Designing a minibinder against 5-formyltetrahydrofolate cyclo-ligase

The surface this binder covers is a strand near the C-terminus of 5-formyltetrahydrofolate cyclo-ligase from Pseudanabaenaceae, together with the loops beside it. Every structure and outcome here is a prediction, with no affinity measurement behind it.

The target sequence: MEAVLQKKSLRRDAIASRQAIPPDIWQRHSQSICQHLAQWQIFQQAQVVLAYQSFCQEPDLSDLWQKFPDKIWGFPRCVGKDLVWHQVNIFELQASHEACMDIGSLGIKEPCPQLPEIDLEQVDMIFVPAVACDRTGYRLGYGGGFYDRWLSDQTGDKVGIIFADYFLAQLPHEDWDVPMQAICTELGIFEVI

The starting binder, of 63 residues: MDLKELIEIIEELLESGNYKFSIDYIFKDPDRDKYNRIYFDYPDGDEETVREIIEFLKRLLEV

The binder's second strand pairs with the target's Ile189, Glu191 and Ile193. Its second helix lies against target Phe167, Leu187 and Phe190, and a loop meets target Arg135. Each design is made from the parent, the best design so far, and compared with it. Substitutions are always in the binder, and the partners they touch belong to the target.

What happens with D31E, N36F and F56W? Asp31 forms a salt bridge with target Arg135, Asn36 rests on Phe190, and Phe56 contacts Ala164, Phe167 and Leu187. Result: the design is predicted to destabilize the complex greatly. Glu31 loses the bridge, Phe36 adds a contact with target Val192, and Trp56 keeps the old partners. The lost bridge or crowding by larger rings may be responsible.

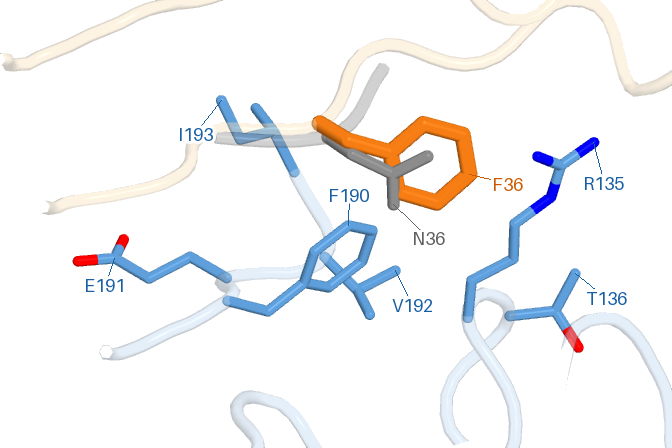
N36F near target Phe190 and Val192, with the old side chain gray, the new one orange and target residues blue. Throughout, dashed lines are the polar contacts of just the one model drawn; the text follows the consensus of the predictions, so the two can differ.

How about N36D, I38T and D41S? Asn36 and Ile38 both lean on target Phe190, while Asp41 grazes the target's His36 and Gln39. Result: by the model, this design is far less likely to bind. It cannot be placed reliably, so its contacts are unknown. More polar groups beside an aromatic ring are a plausible cause.

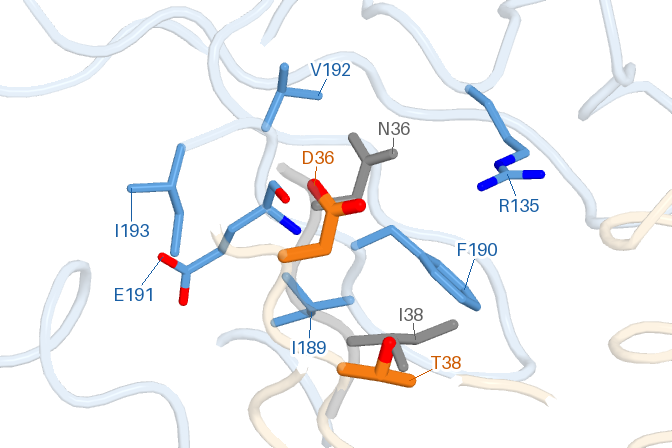
N36D and I38T near target Phe190.

What follows from Y35F with I38D? Tyr35 lies against target Ile193 and hydrogen-bonds to it backbone to backbone, and Ile38 covers Phe190. Result: a large destabilization is predicted. Again no dependable binding position emerges. Phe35 lacks only a hydroxyl, so suspicion falls on the cost of burying the charge of Asp38.

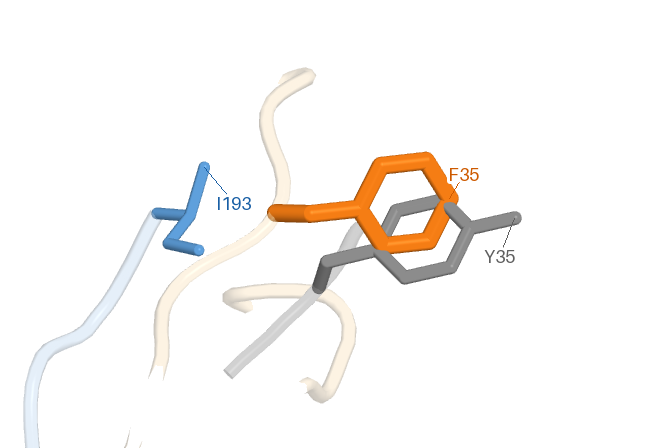
Y35F beside target Ile193, with the variant overlaid on the parent's pose.

What do F27V and Y35T do, replacing the rings that touch target Phe190 and Ile193? Result: predicted stability is essentially unchanged. Val27 leaves Phe190, while Thr35 preserves both kinds of contact with Ile193. Binder Asp31 loses its salt bridge, but binder Asn36 gains hydrogen bonds to target Arg135, which may compensate.

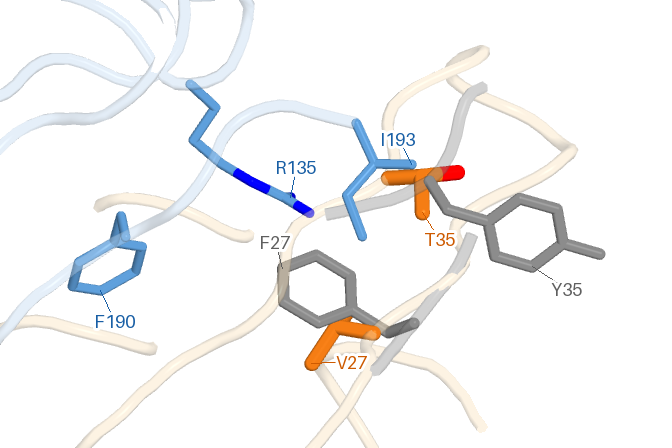
Y35T and F27V with target Arg135, Phe190 and Ile193.

Where do F27L, N36E and E52D lead? Phe27 and Asn36 contact target Phe190, and Glu52 brushes Leu187. Result: the model finds the design less likely to bind. Leu27 loses contact, and Asp52 stays marginal. Glu36 turns from Phe190 to form a salt bridge with Arg135, as binder Asp31 loses its own. Exchanging bridges apparently does not repay the lost packing.

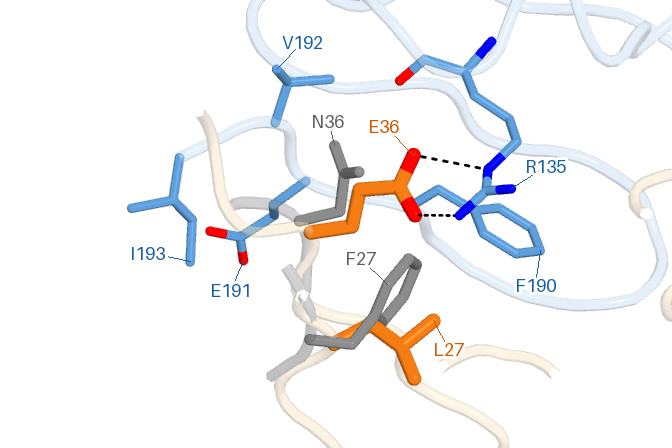
N36E and F27L near target Arg135 and Phe190.

What of P30V, D31E and R32A in the loop? Pro30 rests against target Arg135, Asp31 pairs with its charge, and Arg32 touches Thr136. Result: the complex is predicted to be much less stable. Val30 and Ala32 make no lasting contact, and Glu31 hardly reaches Arg135. Removing proline may also loosen the loop.

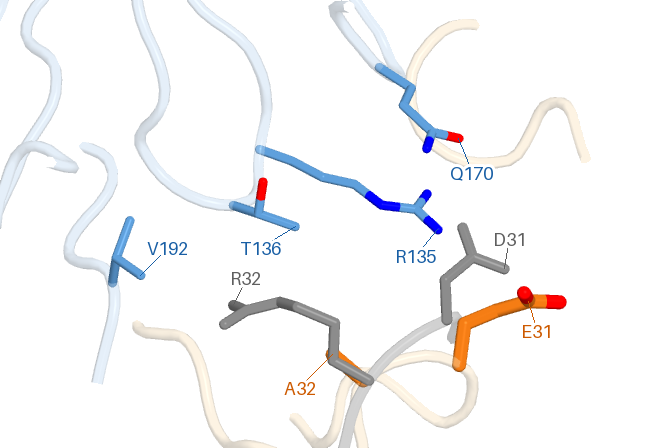
R32A and D31E near target Arg135 and Thr136.

And P30L, D31R and E52D? Pro30 and Asp31 both meet target Arg135, while Glu52 is at the fringe of Leu187. Result: binding is much less likely, by the model. Leu30 loses contact, Asp52 remains peripheral, and Arg31 puts a positive charge near Arg135. Repulsion probably adds to the loss of the proline.

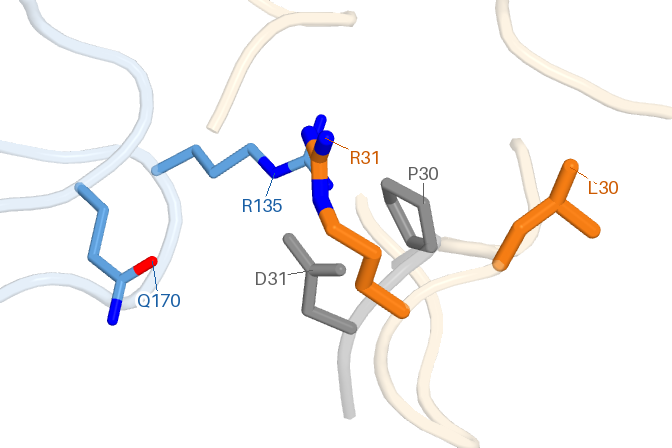
D31R and P30L near target Arg135.

How does the binder respond to L3A, D29K and L60F? Leu3 has no lasting target contact, and Asp29 forms a salt bridge with Arg135. Leu60 sits against Phe167 and Phe190, its backbone hydrogen-bonded to Arg135. Result: these substitutions are predicted to destabilize the complex severely. The model finds no reliable placement. Charge reversal, an oversized ring or a weakened binder core could each contribute.

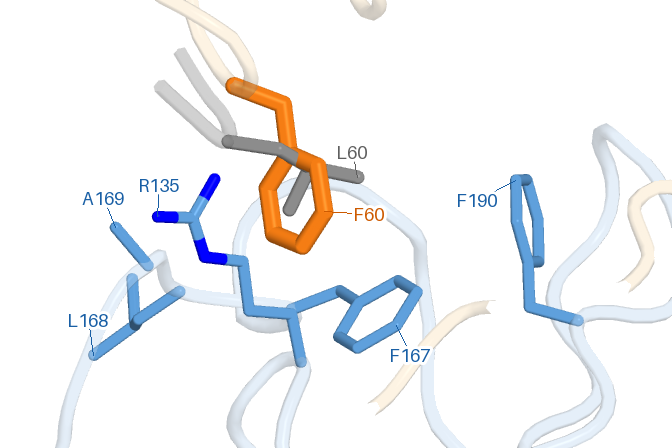
L60F among target Arg135, Phe167 and Phe190.

What comes of D29W, R37V and E62V? Asp29 pairs with target Arg135, Arg37 lies along Glu191 and Ile193, and Glu62 skims Arg135 and Ala169. Result: the design is less likely to bind, by the model. Trp29 contacts Arg135 and hydrogen-bonds to its backbone, but offers no charge. Val37 keeps the strand pairing without the side-chain contact to Glu191, and Val62 loses touch. Poorer charge complementarity may explain the decline.

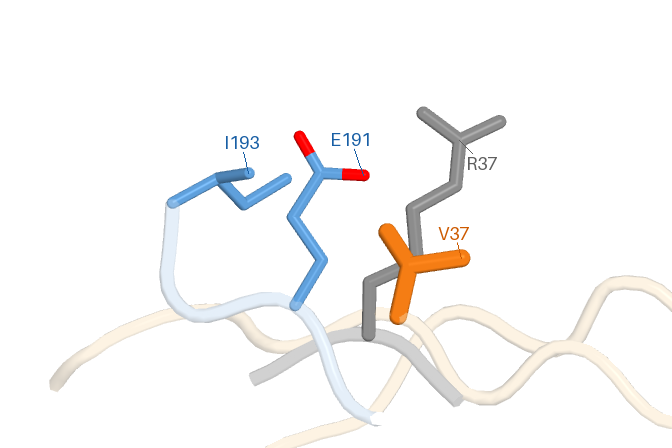
R37V beside target Glu191 and Ile193.

What is the effect of Y39I, F56L and V63P? Tyr39 pairs with the backbone of target Ile189, touches its side chain and hydrogen-bonds to Glu191. Phe56 contacts Ala164, Phe167 and Leu187, and Val63 grazes Ala169 and Gln170. Result: the design is predicted to stabilize the complex, and becomes the parent. Ile39 retains Ile189, Leu56 retains Phe167 and Leu187, and Pro63 has no steady partner. Binder Arg37 now forms a salt bridge with Glu191, while binder Glu52 and Ile53 settle against Leu187. Smaller hydrophobic side chains may allow a closer fit, though no single substitution can take the credit.

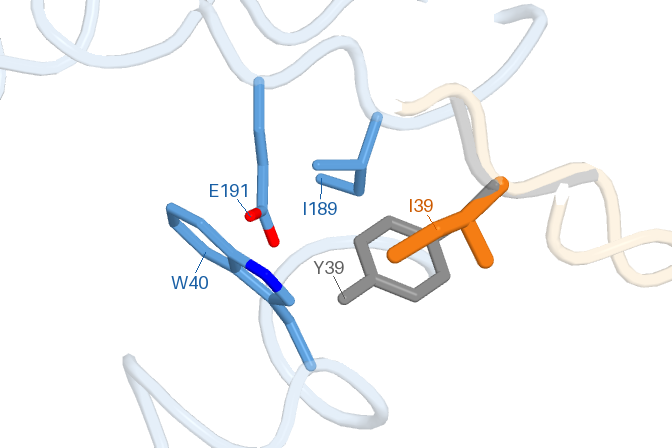
Y39I near target Ile189 and Glu191.

What do F27Y and R59S bring? Phe27 touches target Phe190, while Arg59 lies against Asp165 and hydrogen-bonds to the backbone of Ala164 and Phe167. Result: the model predicts a destabilized complex. Tyr27 loses contact, and Ser59 is too short for those bonds. Binder Asn36 and Leu60 also leave Phe190 as Phe40 and Leu56 move in, so altered packing may share the blame.

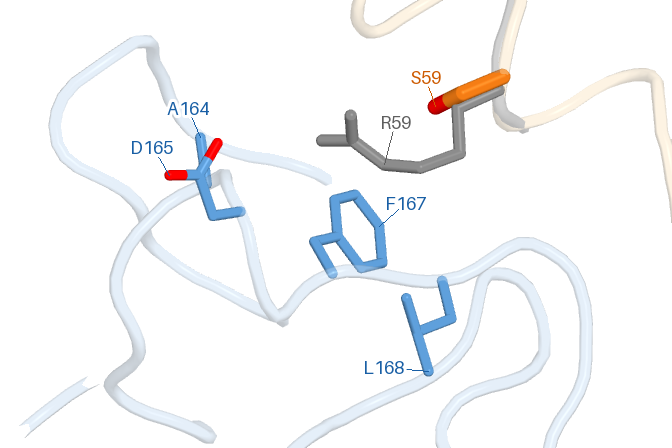
R59S near target Ala164, Asp165 and Phe167.

How do Y35L, E52Y and R59E fare? Tyr35 pairs with target Ile193, Glu52 touches Leu187, and Arg59 holds the loop around Asp165. Result: the design is about as likely to bind as the parent, by the model. Leu35 shifts to Arg135, binder Lys34 takes over the pairing with Ile193, and binder Asp29 loses its salt bridge. Glu59 gives up the old bonds, but Tyr52 reaches Ala164 and hydrogen-bonds to Asp165, perhaps making up the difference.

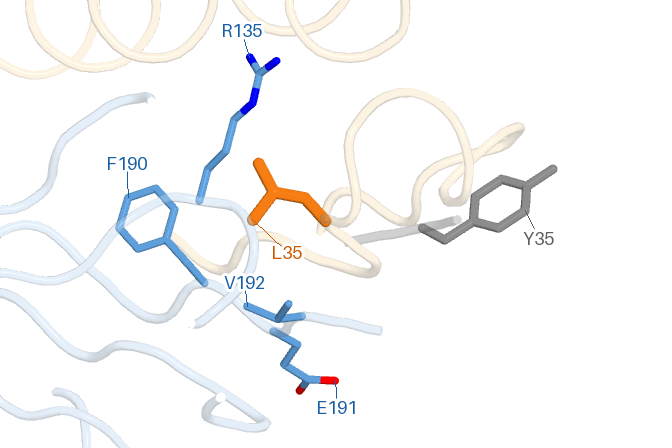
Y35L near target Arg135 and Val192, with the parent overlaid on the new pose.

What about D41N and Y42H? Asp41 has no steady partner, while Tyr42 rests on target Leu187 and hydrogen-bonds to the backbone there and at Glu186. Result: by the model, the design is more likely to bind, and it becomes the parent. Asn41 brushes the target's His36 and Gln39, His42 keeps both interactions with Leu187, and binder Phe40 gains Gly188. These modest changes do not clearly explain the gain, though removing a negative charge near target Glu186 might help.

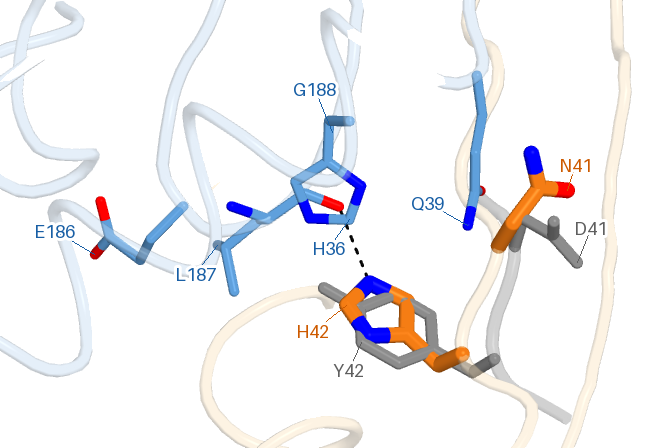
Y42H and D41N with target His36, Gln39, Glu186 and Leu187.

What results from D29H, K34R and E55K? Asp29 forms a salt bridge with target Arg135, Lys34 grazes Ile193, and Glu55 has no regular contact. Result: the substitutions are predicted to destabilize the complex. His29 touches Arg135 and Thr136 without the bridge, while Arg34 and Lys55 remain marginal. The lost charge pair may matter, as may binder Glu52 approaching the like charge of target Asp165.

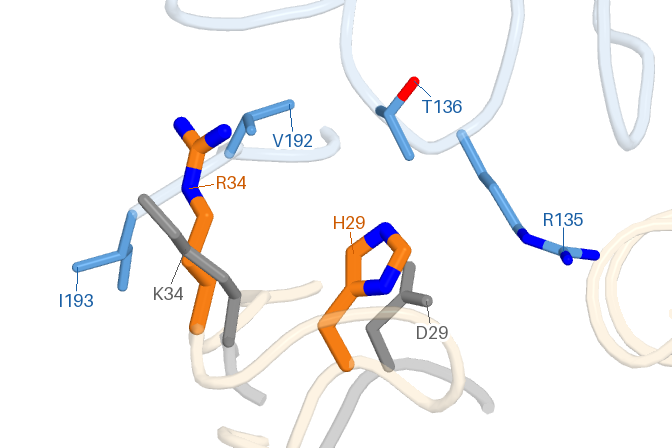
D29H and K34R near target Arg135, Thr136 and Ile193.

What if K34R comes with E12D? Lys34 only skims target Ile193, and Glu12 has no target partner. Result: no appreciable change in stability is predicted. Arg34 hydrogen-bonds to the backbone of Ile193, and Asp12 stays out of contact. This suggests that the previous design suffers mainly from D29H or E55K.

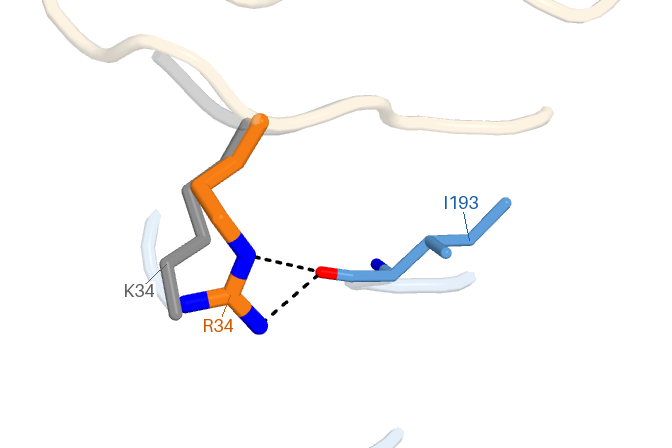
K34R beside target Ile193.

How do K34E, Y35Q and R37Q compare? Lys34 brushes target Ile193, Tyr35 lies against it, and Arg37 forms a salt bridge with Glu191. Result: the design is far less likely to bind, by the model. Glu34 only grazes Val192. Both glutamines keep their backbone bonds, but the Ile193 packing and the bridge disappear, suggesting that strand pairing needs side-chain support.

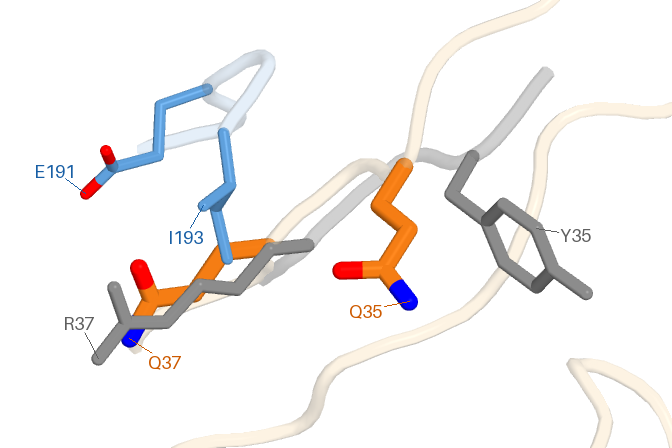
R37Q and Y35Q beside target Glu191 and Ile193.

What happens with Y35K and N36M, where Tyr35 contacts target Ile193 and Asn36 contacts Phe190? Result: the complex is predicted to be less stable. Lys35 keeps only the backbone pairing. Met36 reaches Arg135, Phe167 and Phe190, but binder Phe27 and Leu60 lose Phe190, so the longer side chain may be displacing its neighbors.

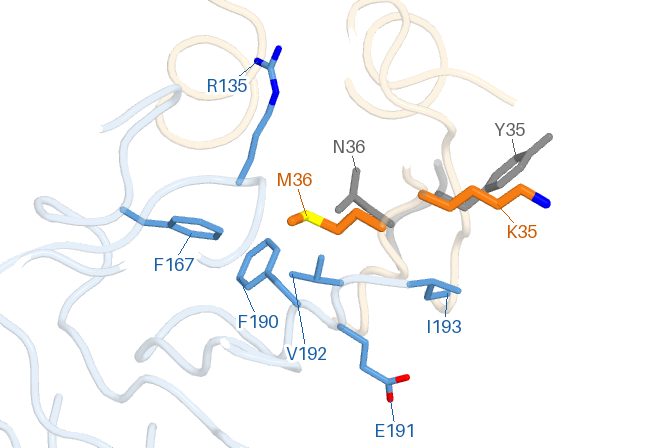
N36M and Y35K with target Arg135, Phe167, Phe190 and Ile193.

The best design overall carries Y39I, D41N, Y42H, F56L and V63P. By the model, it is far more likely to bind than the starting binder, and its interface is predicted with confidence.

Its sequence: MDLKELIEIIEELLESGNYKFSIDYIFKDPDRDKYNRIIFNHPDGDEETVREIIELLKRLLEP

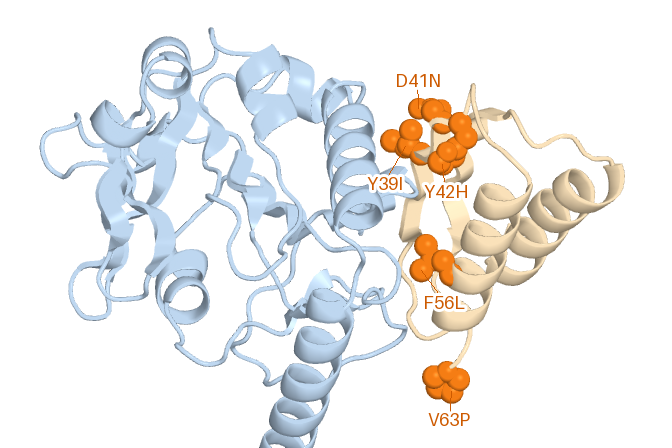
The final complex, with the target pale blue, the binder pale orange and the substituted side chains as orange spheres.

So what does this target want? The predictions favor a binder strand paired with target Ile189, Glu191 and Ile193, with Arg37 countering Glu191 and isoleucine at 39. Binder position 35 accepts tyrosine, and in some combinations threonine or leucine, while designs with glutamine or lysine there fare worse.

Over target Phe167, Leu187 and Phe190, they favor medium-sized hydrophobic side chains, namely binder Ile38, Ile53, Leu56 and Leu60, alongside Phe40 and a compact, neutral Asn36. Asn41 and His42 suit the end of the strand, and Arg59 reaches the backbone around target Asp165, although it is replaceable in one combination. Facing target Arg135, the preferred loop keeps Asp29, Pro30 and Asp31, even if an individual bridge can sometimes be traded for other contacts.

Since the substitutions come in groups, the warnings are inferences too. The predictions argue against positive charge facing Arg135, acidic groups against Phe190, and bulkier side chains at binder positions 36, 56 and 60.